# Antibody substitutions against RQC P-site tRNA stabilizing factor

The target is RQC P-site tRNA stabilizing factor from Bacillota.

Target sequence: MRIDKFLKVSRLVKRRPIAKEMADQGRIKVNGRVVKSSYDVKVGDVIEVGYGKRQIKAKVRNIRETTKKSEASELYELID

Starting antibody Fv, numbered sequentially along each chain: VH: EVQLVQSGAEVKKPGSSVKVSCKASGGTVNFYLYSWVRQAPGQGLEWMGGILRIDGTPNYAQKFQGRVTITADESTSTAYMELSSLRSEDTAVYYCAREDIPFPDDDSESWGQGTLVTVSS VL: NFMLTQPHSVSESPGKTVTISCTRSSGSIGSNSVYWYQQRPGSAPTTVIYRNDKRPSGVPDRFSGSIDSSSNSASLTISGLKTEDEADYYCQSGDFLTNTDVFGGGTKLTVL

A model of the two together, with the target as the first chain:
């Protein structure tokens, strides 16, 4: 699954075009490396997302085509 | 633009606690960070801690770890900072700030009016 | 843990240009975003630069921010100085590993 889609379905980002723009600005890393919006996400990947003064880390737990809000947080684990 | 209104000034005794509120209005973005910053009389700005909406886990300056608690209530659009075991050197103006992150750009940051907390024996 | 060092004071005449430095003591200045704040006496701070070099809406384009990796510092540059620019200026940066922030000690700008 493309990372821009994963960020959208996991609700770490609201819309897929926003995720693409964030990647173009270098705000998205996978396993410590800046990635393009087309990066193919794998279970166990550590995604880092920049939010202004903050950065969060999310370990990919599952990759599903889910769209339910209540299930979105099951796709990843926030790590420190 | 987001507007932040803080609770009123407080006079406290050493050893007590204070809880300052920061109510936001006008914000429409999904991603935002509350920060708490204090300024002692005649001194510079000092970062105390913050809380990012999406994470919900607060982060604190080491100096305040164990004495400060930062929370946010999304249903009331209100952030809180509680500082315990107050000392005279905690006398300061306490500011909240909120950074709104609408992506892809045009980030904005609003500051509250400040809350004077006076700790006197 | 790191510090951000600013000059204690700077002064310049109206219409001129000043640059206020912000030097990071450890870790790279480029590893985190730098923000700049203006504070007039008796007022809350306002943000004049976010994410190194970007201006919030309503901030004049005579305010600019920059990063210099070779000196491990950030700079706030104010051109066309006006008397209303007389204020205290603070830089802020952080540490993404701990998600914590630090302010510089502040710089008093006097417009003569």
């Amino acid at each position: 699954m493309r990372i821009d889609k994963f960020l959208k379905v996991s609700r770490l980002v609201k819309r897929r075009p926003i995720a693409k723009e964030m990647a173009d600005q270098g705000r998205i890393k996978v396993n410590g490396r800046v990635v393009k919006s087309s990066y193919d996400v794998k279970v166990g990947d550590v995604i880092e997302v920049g939010y202004g003064k903050r950065q969060i880390k999310a370990k990919v737990r599952n990759i599903r085509e889910t769209t339910k809000k209540s299930e979105a947080s099951e796709l990843y684990e926030l790590i420190d | 633009e987001v507007q932040l209104v803080q609770s009123g000034a407080e006079v406290k005794k050493p050893g007590s606690s204070v809880k300052v509120s920061c109510k936001a209005s006008g914000g429409t973005v999904n991603f935002y960070l509350y920060s708490w910053v204090r300024q002692a009389p005649g001194q510079g700005l000092e970062w105390m801690g913050g809380i990012l909406r999406i994470d919900g886990t607060p982060n604190y300056a080491q100096k305040f770890q164990g004495r400060v608690t930062i929370t946010a209530d999304e249903s009331t659009s209100t952030a809180y900072m509680e500082l315990s075991s107050l000392r005279s050197e905690d006398t300061a103006v306490y500011y909240c700030a909120r950074e709104d992150i609408p992506f892809p750009d045009d980030d904005s940051e609003s500051w509250g009016q400040g809350t004077l907390v006076t700790v006197s024996s | 843990n790191f510090m951000l060092t600013q000059p204690h004071s700077v002064s310049e005449s109206p219409g001129k240009t000043v640059t206020i430095s912000c030097t990071r003591s450890s870790g790279s200045i480029g590893s985190n975003s730098v923000y700049w704040y203006q504070q007039r006496p008796g007022s809350a701070p306002t943000t004049v630069i976010y994410r190194n070099d970007k201006r919030p809406s309503g901030v004049p384009d005579r305010f600019s921010g920059s990063i210099d990796s070779s000196s491990n510092s950030a700079s706030l540059t104010i051109s066309g100085l006006k008397t209303e620019d007389e204020a205290d200026y603070y830089c802020q940066s952080g540490d993404f590993l701990t998600n914590t922030d630090v302010f510089g000690g502040g710089t008093k700008l006097t417009v003569l």

All structures and binding outcomes here are computed predictions, and none has been measured.

## The heavy-chain loops and CDR-L1

Q: Round 1 takes the starting Fv as the template and changes heavy-chain Ile101 to Met in CDR-H3. What happens to binding?

A: Predicted affinity is much higher, and this variant becomes the template. Ile101 rests against target Tyr51. Met101 keeps that contact, reaches target Gly52 and forms a backbone hydrogen bond to target Arg27. Heavy-chain Asp55 also gains a salt bridge with target Arg15. A flexible, unbranched side chain probably lets the loop settle more closely.

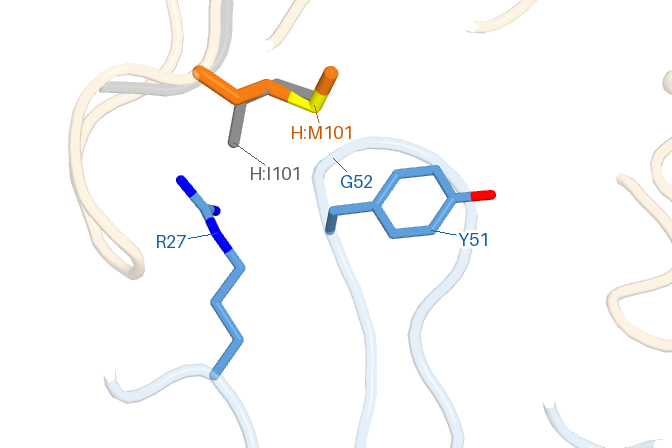
Heavy-chain Ile101 to Met, with the old side chain (gray) overlaid on the new pose, the new one in orange, and target Arg27, Tyr51 and Gly52 in blue. Here and below, any dashes link polar atoms that lie close in one sampled model; a bond that most other predictions lack is treated as absent in the text.

Q: What follows when round 2 changes light-chain Asn32 to Arg in CDR-L1?

A: The modelled interaction gets much weaker, so the template keeps Asn32. Either side chain only grazes target Gln55, and the contacts do not explain so large an effect. Extra positive charge may be unwelcome at a site rich in lysine and arginine.

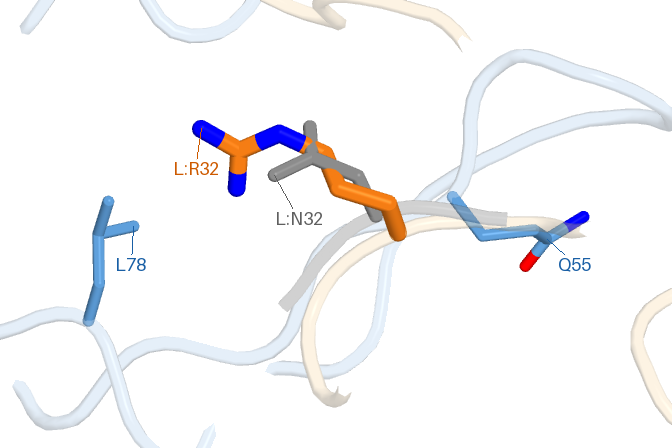
Light-chain Asn32 to Arg, with target Gln55 and Leu78.

Q: Round 3 combines heavy-chain Leu52 to Ile in CDR-H2 with Met101 to Phe and Pro104 to Ala in CDR-H3. How does it fare?

A: The combination is predicted to impair binding and is dropped. Ile52 and Phe101 still meet target Tyr51, but position 101 loses its backbone hydrogen bond to target Arg27, and Ala104 only brushes that arginine where proline lay against it. The salt bridge from heavy-chain Asp55 to target Arg15 also goes. This round cannot apportion the cost.

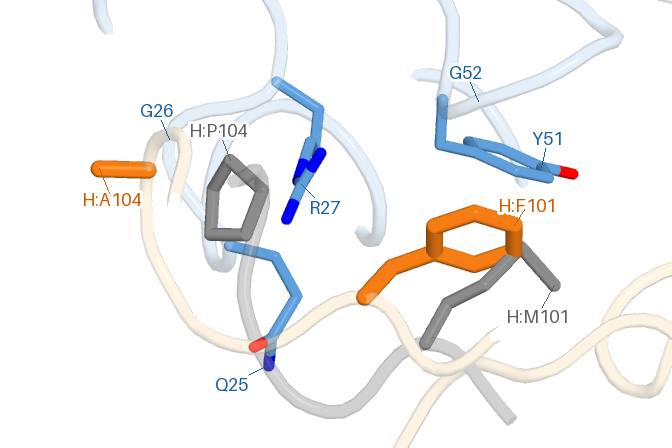
Heavy-chain Met101 to Phe and Pro104 to Ala, with target Gln25, Gly26, Arg27, Tyr51 and Gly52.

Q: In round 4, what is the effect of heavy-chain Phe31 to Ile in CDR-H1?

A: It is predicted to destabilize the complex greatly, and Phe31 stays. The ring spans target Arg27 and Tyr51, whereas isoleucine reaches only Tyr51. The pose shifts, and heavy-chain Asp55 loses its salt bridge with target Lys14. A broad aromatic face probably suits the flat groups of arginine and tyrosine.

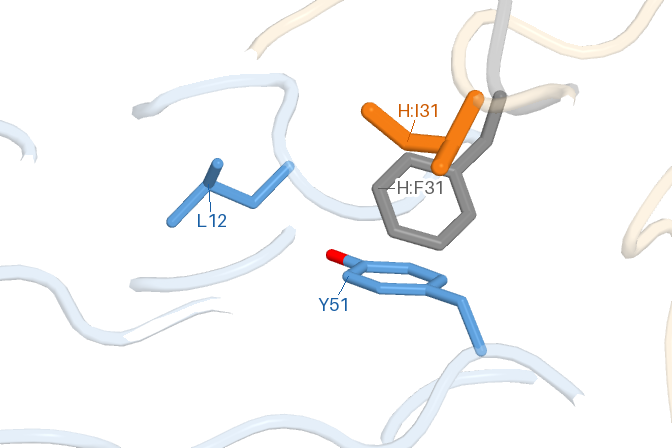
Heavy-chain Phe31 to Ile, overlaid in the new pose, with target Leu12 and Tyr51.

Q: Round 5 changes light-chain Gly30 to Asp in CDR-L1. Which way does predicted affinity move?

A: It is far lower, leaving the template unchanged. Gly30 lies just within reach of target Asp80, while Asp30 finds no lasting partner. The pose shifts, parting heavy-chain Phe31 from target Arg27. Repulsion between the aspartates, or loss of glycine's backbone freedom, could be responsible.

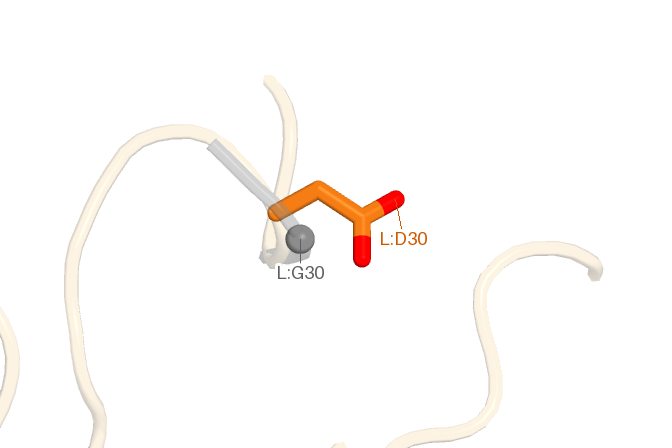
Light-chain Gly30 to Asp, overlaid in the new pose, with no target residue near enough to draw.

## CDR-H3 and the surrounding loops

Q: What does heavy-chain Glu109 to Val, in CDR-H3, do in round 6?

A: The substitution is predicted to impair binding severely and is not kept. Glu109 forms a salt bridge with target Lys53, which valine cannot supply. That loss is a plausible cause, though the variant's placement is too uncertain to describe its contacts.

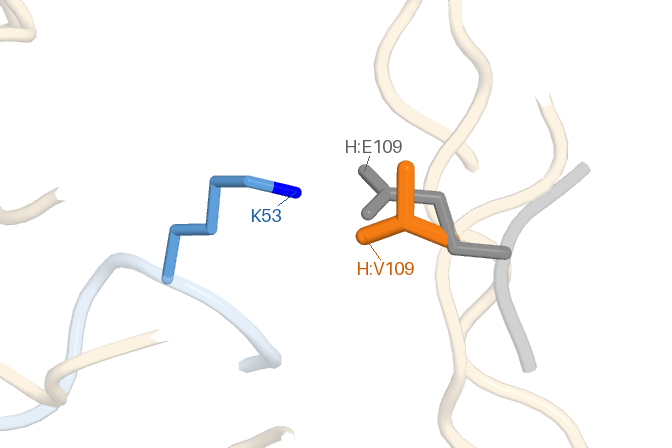
Heavy-chain Glu109 to Val, laid onto the template's pose, with target Lys53.

Q: Round 7 joins heavy-chain Asp55 to Gly (CDR-H2) and Phe103 to Trp (CDR-H3) with light-chain Asn99 to Gly (CDR-L3). What results?

A: The modelled interaction gets far weaker, and the template stands. Gly55 gives up the salt bridges to target Lys14 and Arg15, and Gly99 retains only the backbone hydrogen bond to target Arg54. Trp103 lies against target Ile18 and Met22, where Phe103 merely skimmed Arg27, but the antibody now sits differently. The lost polar contacts may outweigh the new packing, although no substitution is isolated.

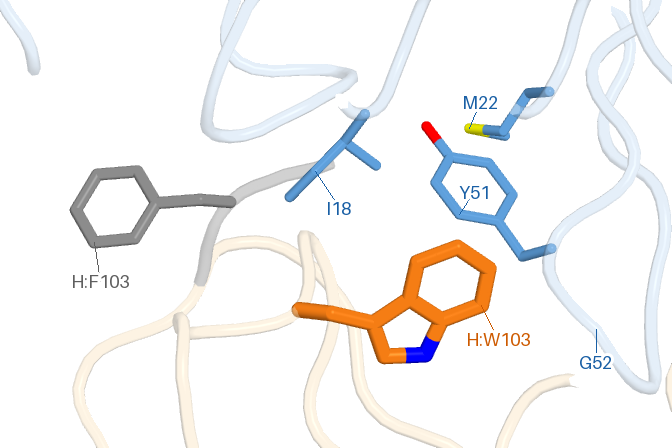
Heavy-chain Phe103 to Trp, overlaid in the new pose, with target Ile18, Met22, Tyr51 and Gly52.

Q: How does round 8 turn out, with heavy-chain Met101 to Ile plus light-chain Ser31 to Gly (CDR-L1) and Phe96 to Trp (CDR-L3)?

A: Predicted affinity is much lower, and none is carried forward. In the template, Ser31 hydrogen-bonds to target Asp80, and Phe96 nestles among target Leu12, Arg54, Gln55 and Ile56. The variant has no reliable pose for comparison. Undoing round 1 probably contributes, but the light-chain substitutions may too.

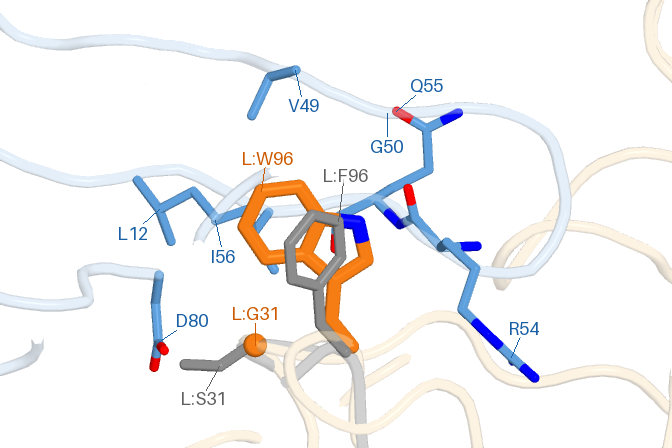
Light-chain Phe96 to Trp and Ser31 to Gly, laid onto the template's pose, with target residues including Leu12, Ile56 and Asp80.

Q: Round 9 changes heavy-chain Asp107 to Ala in CDR-H3, along with light-chain Gly30 to Ser and Phe96 to Leu. How does the complex respond?

A: The set is predicted to destabilize it strongly and is discarded. Leu96 keeps target Arg54 and Ile56 but loses Leu12 and Gln55. Positions 107 and 30 have little contact before or after, though light-chain Ser28 loses its hydrogen bond to target Asp80. Reduced packing and a disturbed CDR-L1 are both possible causes.

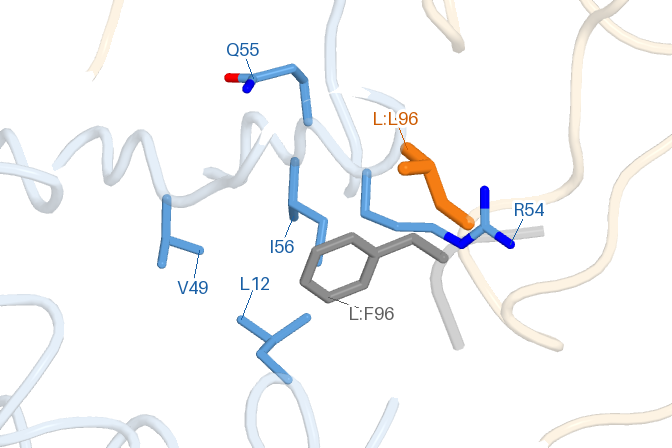
Light-chain Phe96 to Leu, with target Leu12, Val49, Arg54, Gln55 and Ile56.

Q: What comes of heavy-chain Glu99 to Trp, in CDR-H3, in round 10?

A: The modelled interaction gets much weaker, so Glu99 remains. Tryptophan trades a salt bridge and a hydrogen bond with target Lys53 for packing along target Tyr51, Gly52 and Lys53. Light-chain Tyr37 and Gln92 pick up hydrogen bonds to that lysine, but light-chain Ser33 stops packing against it, and heavy-chain Asp55 loses its bonds to target Arg15. The bulky ring may disturb the wider fit.

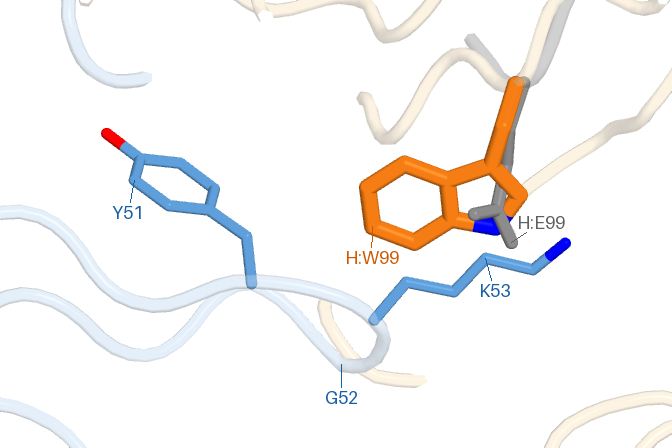
Heavy-chain Glu99 to Trp, overlaid in the new pose, with target Tyr51, Gly52 and Lys53.

## The target helix and its adjoining loop

Q: Round 11 changes heavy-chain Ile54 to Val in CDR-H2. What does one carbon fewer do?

A: It is predicted to impair binding greatly, and Ile54 is retained. Isoleucine touches Ile18 and Glu21 on the target helix, while valine makes no consistent contact. The pose shifts, and heavy-chain Asp55 loses target Lys14. The extra reach seems to help seat this loop.

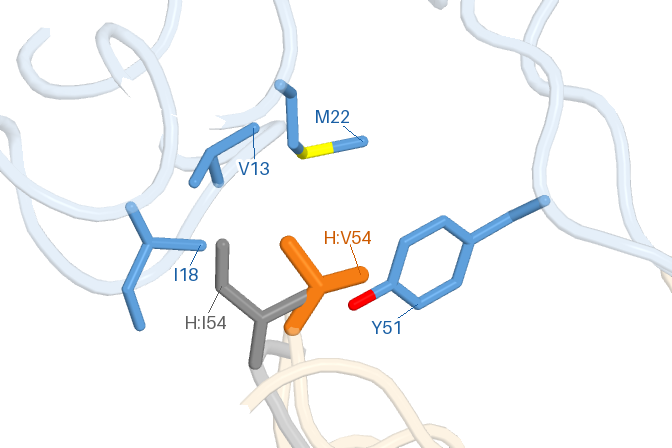
Heavy-chain Ile54 to Val, overlaid in the new pose, with target Val13, Ile18, Met22 and Tyr51.

Q: In round 12, how does heavy-chain Pro104 to Ala perform alone?

A: Predicted affinity is lower, so the template keeps proline. Both residues lie against target Arg27, leaving the contacts with no explanation to offer. Proline may hold CDR-H3 in a favorable shape, and its loss could also have contributed in round 3.

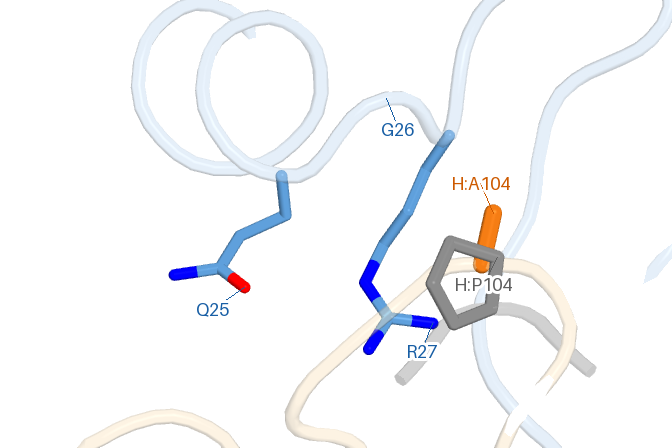
Heavy-chain Pro104 to Ala, with target Gln25, Gly26 and Arg27.

## CDR-L3 and the target hairpin

Q: Round 13 changes light-chain Asn99 to Gln. What does one carbon more do?

A: It is predicted to stabilize the complex greatly, and Gln99 joins the template. Glutamine preserves asparagine's backbone and side-chain hydrogen bonds to target Arg54, adds a hydrogen bond to target Tyr51 and packs against both. Light-chain Asn32 and Ser33 also gain hydrogen bonds to the target backbone. The longer amide apparently bridges the two strands of the hairpin.

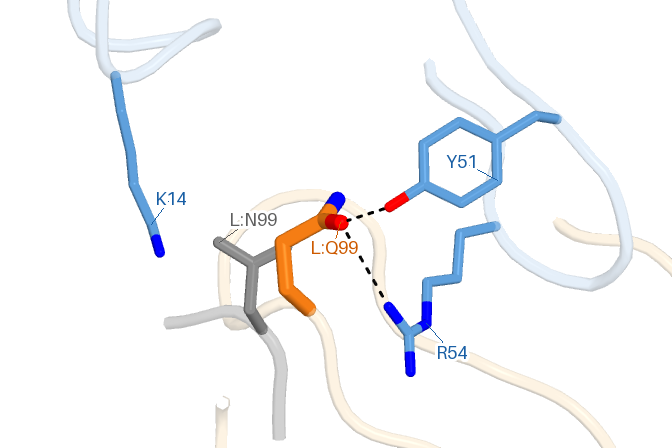
Light-chain Asn99 to Gln, with target Lys14, Tyr51 and Arg54.

Q: What is the outcome of light-chain Gly94 to Tyr, also in CDR-L3, in round 14?

A: Predicted affinity is far lower, and Gly94 stays. Glycine makes a backbone-to-backbone hydrogen bond with target Lys53, while tyrosine instead leans on target Arg54. Heavy-chain Glu99 also loses its salt bridge to that lysine. Having no side chain probably lets the backbones approach closely.

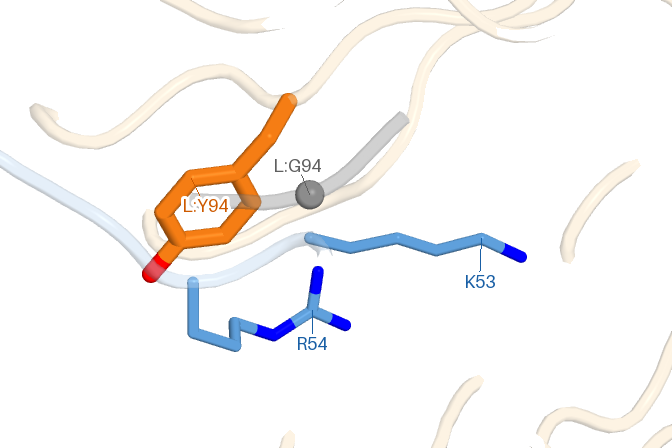
Light-chain Gly94 to Tyr, with target Lys53 and Arg54.

## Across the helix and hairpin

Q: Round 15 combines heavy-chain Asn30 to Met (CDR-H1) and Ile54 to Leu with light-chain Asp101 to Ser (CDR-L3). How does it compare?

A: The modelled interaction gets much weaker, and the template is unchanged. Ser101 gives up the salt bridge to target Arg54, Leu54 keeps target Ile18 but loses Glu21, and position 30 remains peripheral. The lost charge pair is a reasonable suspect, but it is not tested alone.

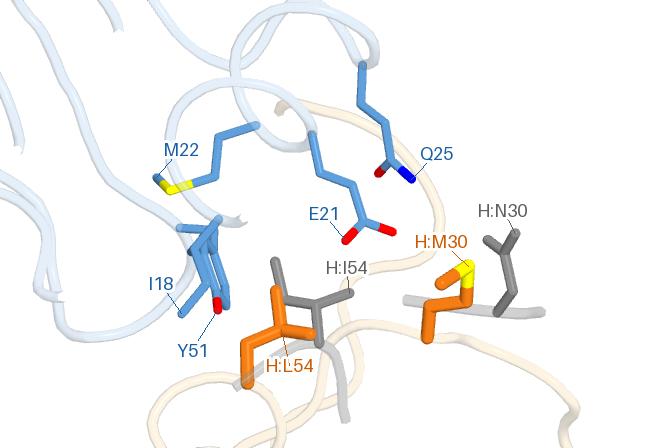
Heavy-chain Ile54 to Leu and Asn30 to Met, with target Ile18, Glu21, Met22, Gln25 and Tyr51.

Q: What happens with heavy-chain Phe31 to Gln in round 16?

A: This is predicted to impair binding sharply and is set aside. The template's ring covers target Gln25, Arg27 and Tyr51, but glutamine retains only Tyr51. Heavy-chain Pro104 also loses target Gly26 and Arg27. Together with round 4, this suggests that neither a branched nor a polar side chain replaces the aromatic surface.

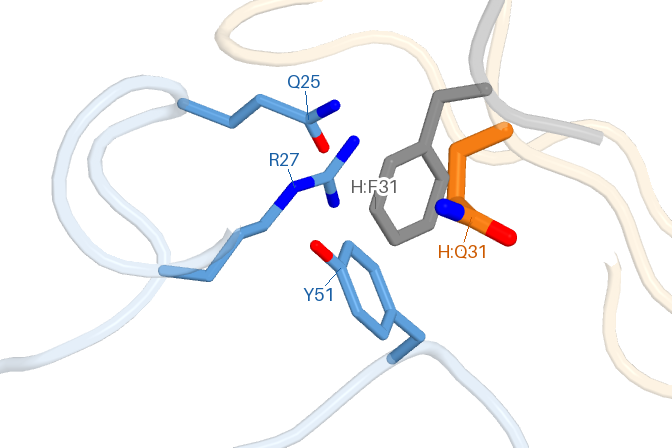
Heavy-chain Phe31 to Gln, with target Gln25, Arg27 and Tyr51.

Q: Round 17 brings together heavy-chain Glu99 to Leu and Phe103 to Thr with light-chain Ser33 to Asn (CDR-L1). What is the effect?

A: The combination is predicted to improve binding and becomes the template. Leu99 gives up the salt bridge to target Lys53, while light-chain Tyr37 and Gln92 gain hydrogen bonds to it. Asn33 keeps serine's bonds to target Gly52, Lys53 and Gln55, and position 103 still only grazes target Arg27. Neutral partners may compensate for the lost charge without the bulk added in round 10, but no single substitution can take the credit.

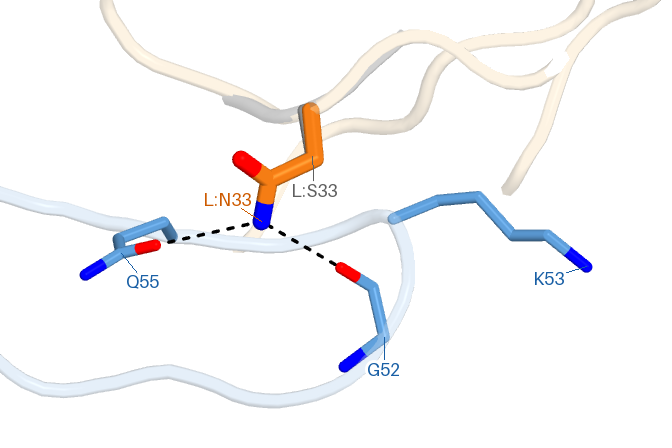
Light-chain Ser33 to Asn, with target Gly52, Lys53 and Gln55.

Q: In round 18, how does light-chain Phe96 to Val fare?

A: Predicted affinity is lower, so Phe96 stays. Valine holds target Arg54, Gln55 and Ile56 but misses Leu12, Val49, Gly50 and Tyr51, and light-chain Leu97 loses target Ile56. Like leucine in round 9, it seems too small to cover this largely hydrophobic patch.

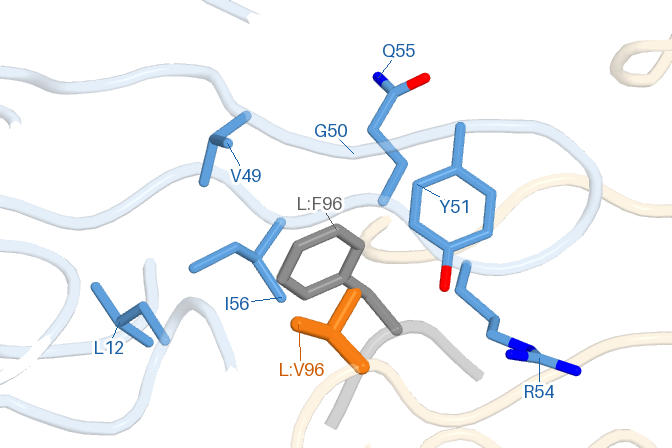
Light-chain Phe96 to Val, with target Leu12, Val49, Gly50, Tyr51, Arg54, Gln55 and Ile56.

## The whole interface

The best design is the template from round 17, with much higher predicted affinity than the start. It carries heavy-chain Glu99 to Leu, Ile101 to Met and Phe103 to Thr, plus light-chain Ser33 to Asn and Asn99 to Gln.

Final sequences: VH: EVQLVQSGAEVKKPGSSVKVSCKASGGTVNFYLYSWVRQAPGQGLEWMGGILRIDGTPNYAQKFQGRVTITADESTSTAYMELSSLRSEDTAVYYCARLDMPTPDDDSESWGQGTLVTVSS VL: NFMLTQPHSVSESPGKTVTISCTRSSGSIGSNNVYWYQQRPGSAPTTVIYRNDKRPSGVPDRFSGSIDSSSNSASLTISGLKTEDEADYYCQSGDFLTQTDVFGGGTKLTVL

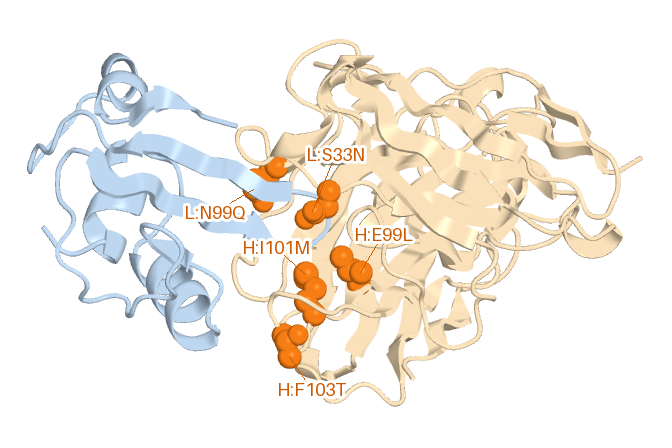
The final complex, with the target pale blue, the binder pale orange and side chains that differ from the start as orange spheres.

The predictions favor a binder that surrounds the target hairpin from Tyr51 to Ile56. Target Tyr51 suits long, flexible neighbors, namely heavy-chain Met101 and light-chain Gln99, each supported by a single substitution. Target Lys53 and Arg54 pair with the acidic heavy-chain Glu109 and light-chain Asp101, alongside neutral hydrogen-bonding groups. Heavy-chain position 99 need not be acidic, at least in the final combination.

Phenylalanine is favored at heavy-chain 31, across target Arg27 and Tyr51, and at light-chain 96, between target Leu12 and Ile56. Near the target helix, the preferred heavy chain has Ile54 for hydrophobic reach, Asp55 for charge pairing and Pro104, probably for rigidity.

The predictions argue against shrinking these packing residues, removing the charge of heavy-chain Glu109, placing large rings at heavy-chain 99 or light-chain 94, and adding aspartate at light-chain 30 or arginine at light-chain 32.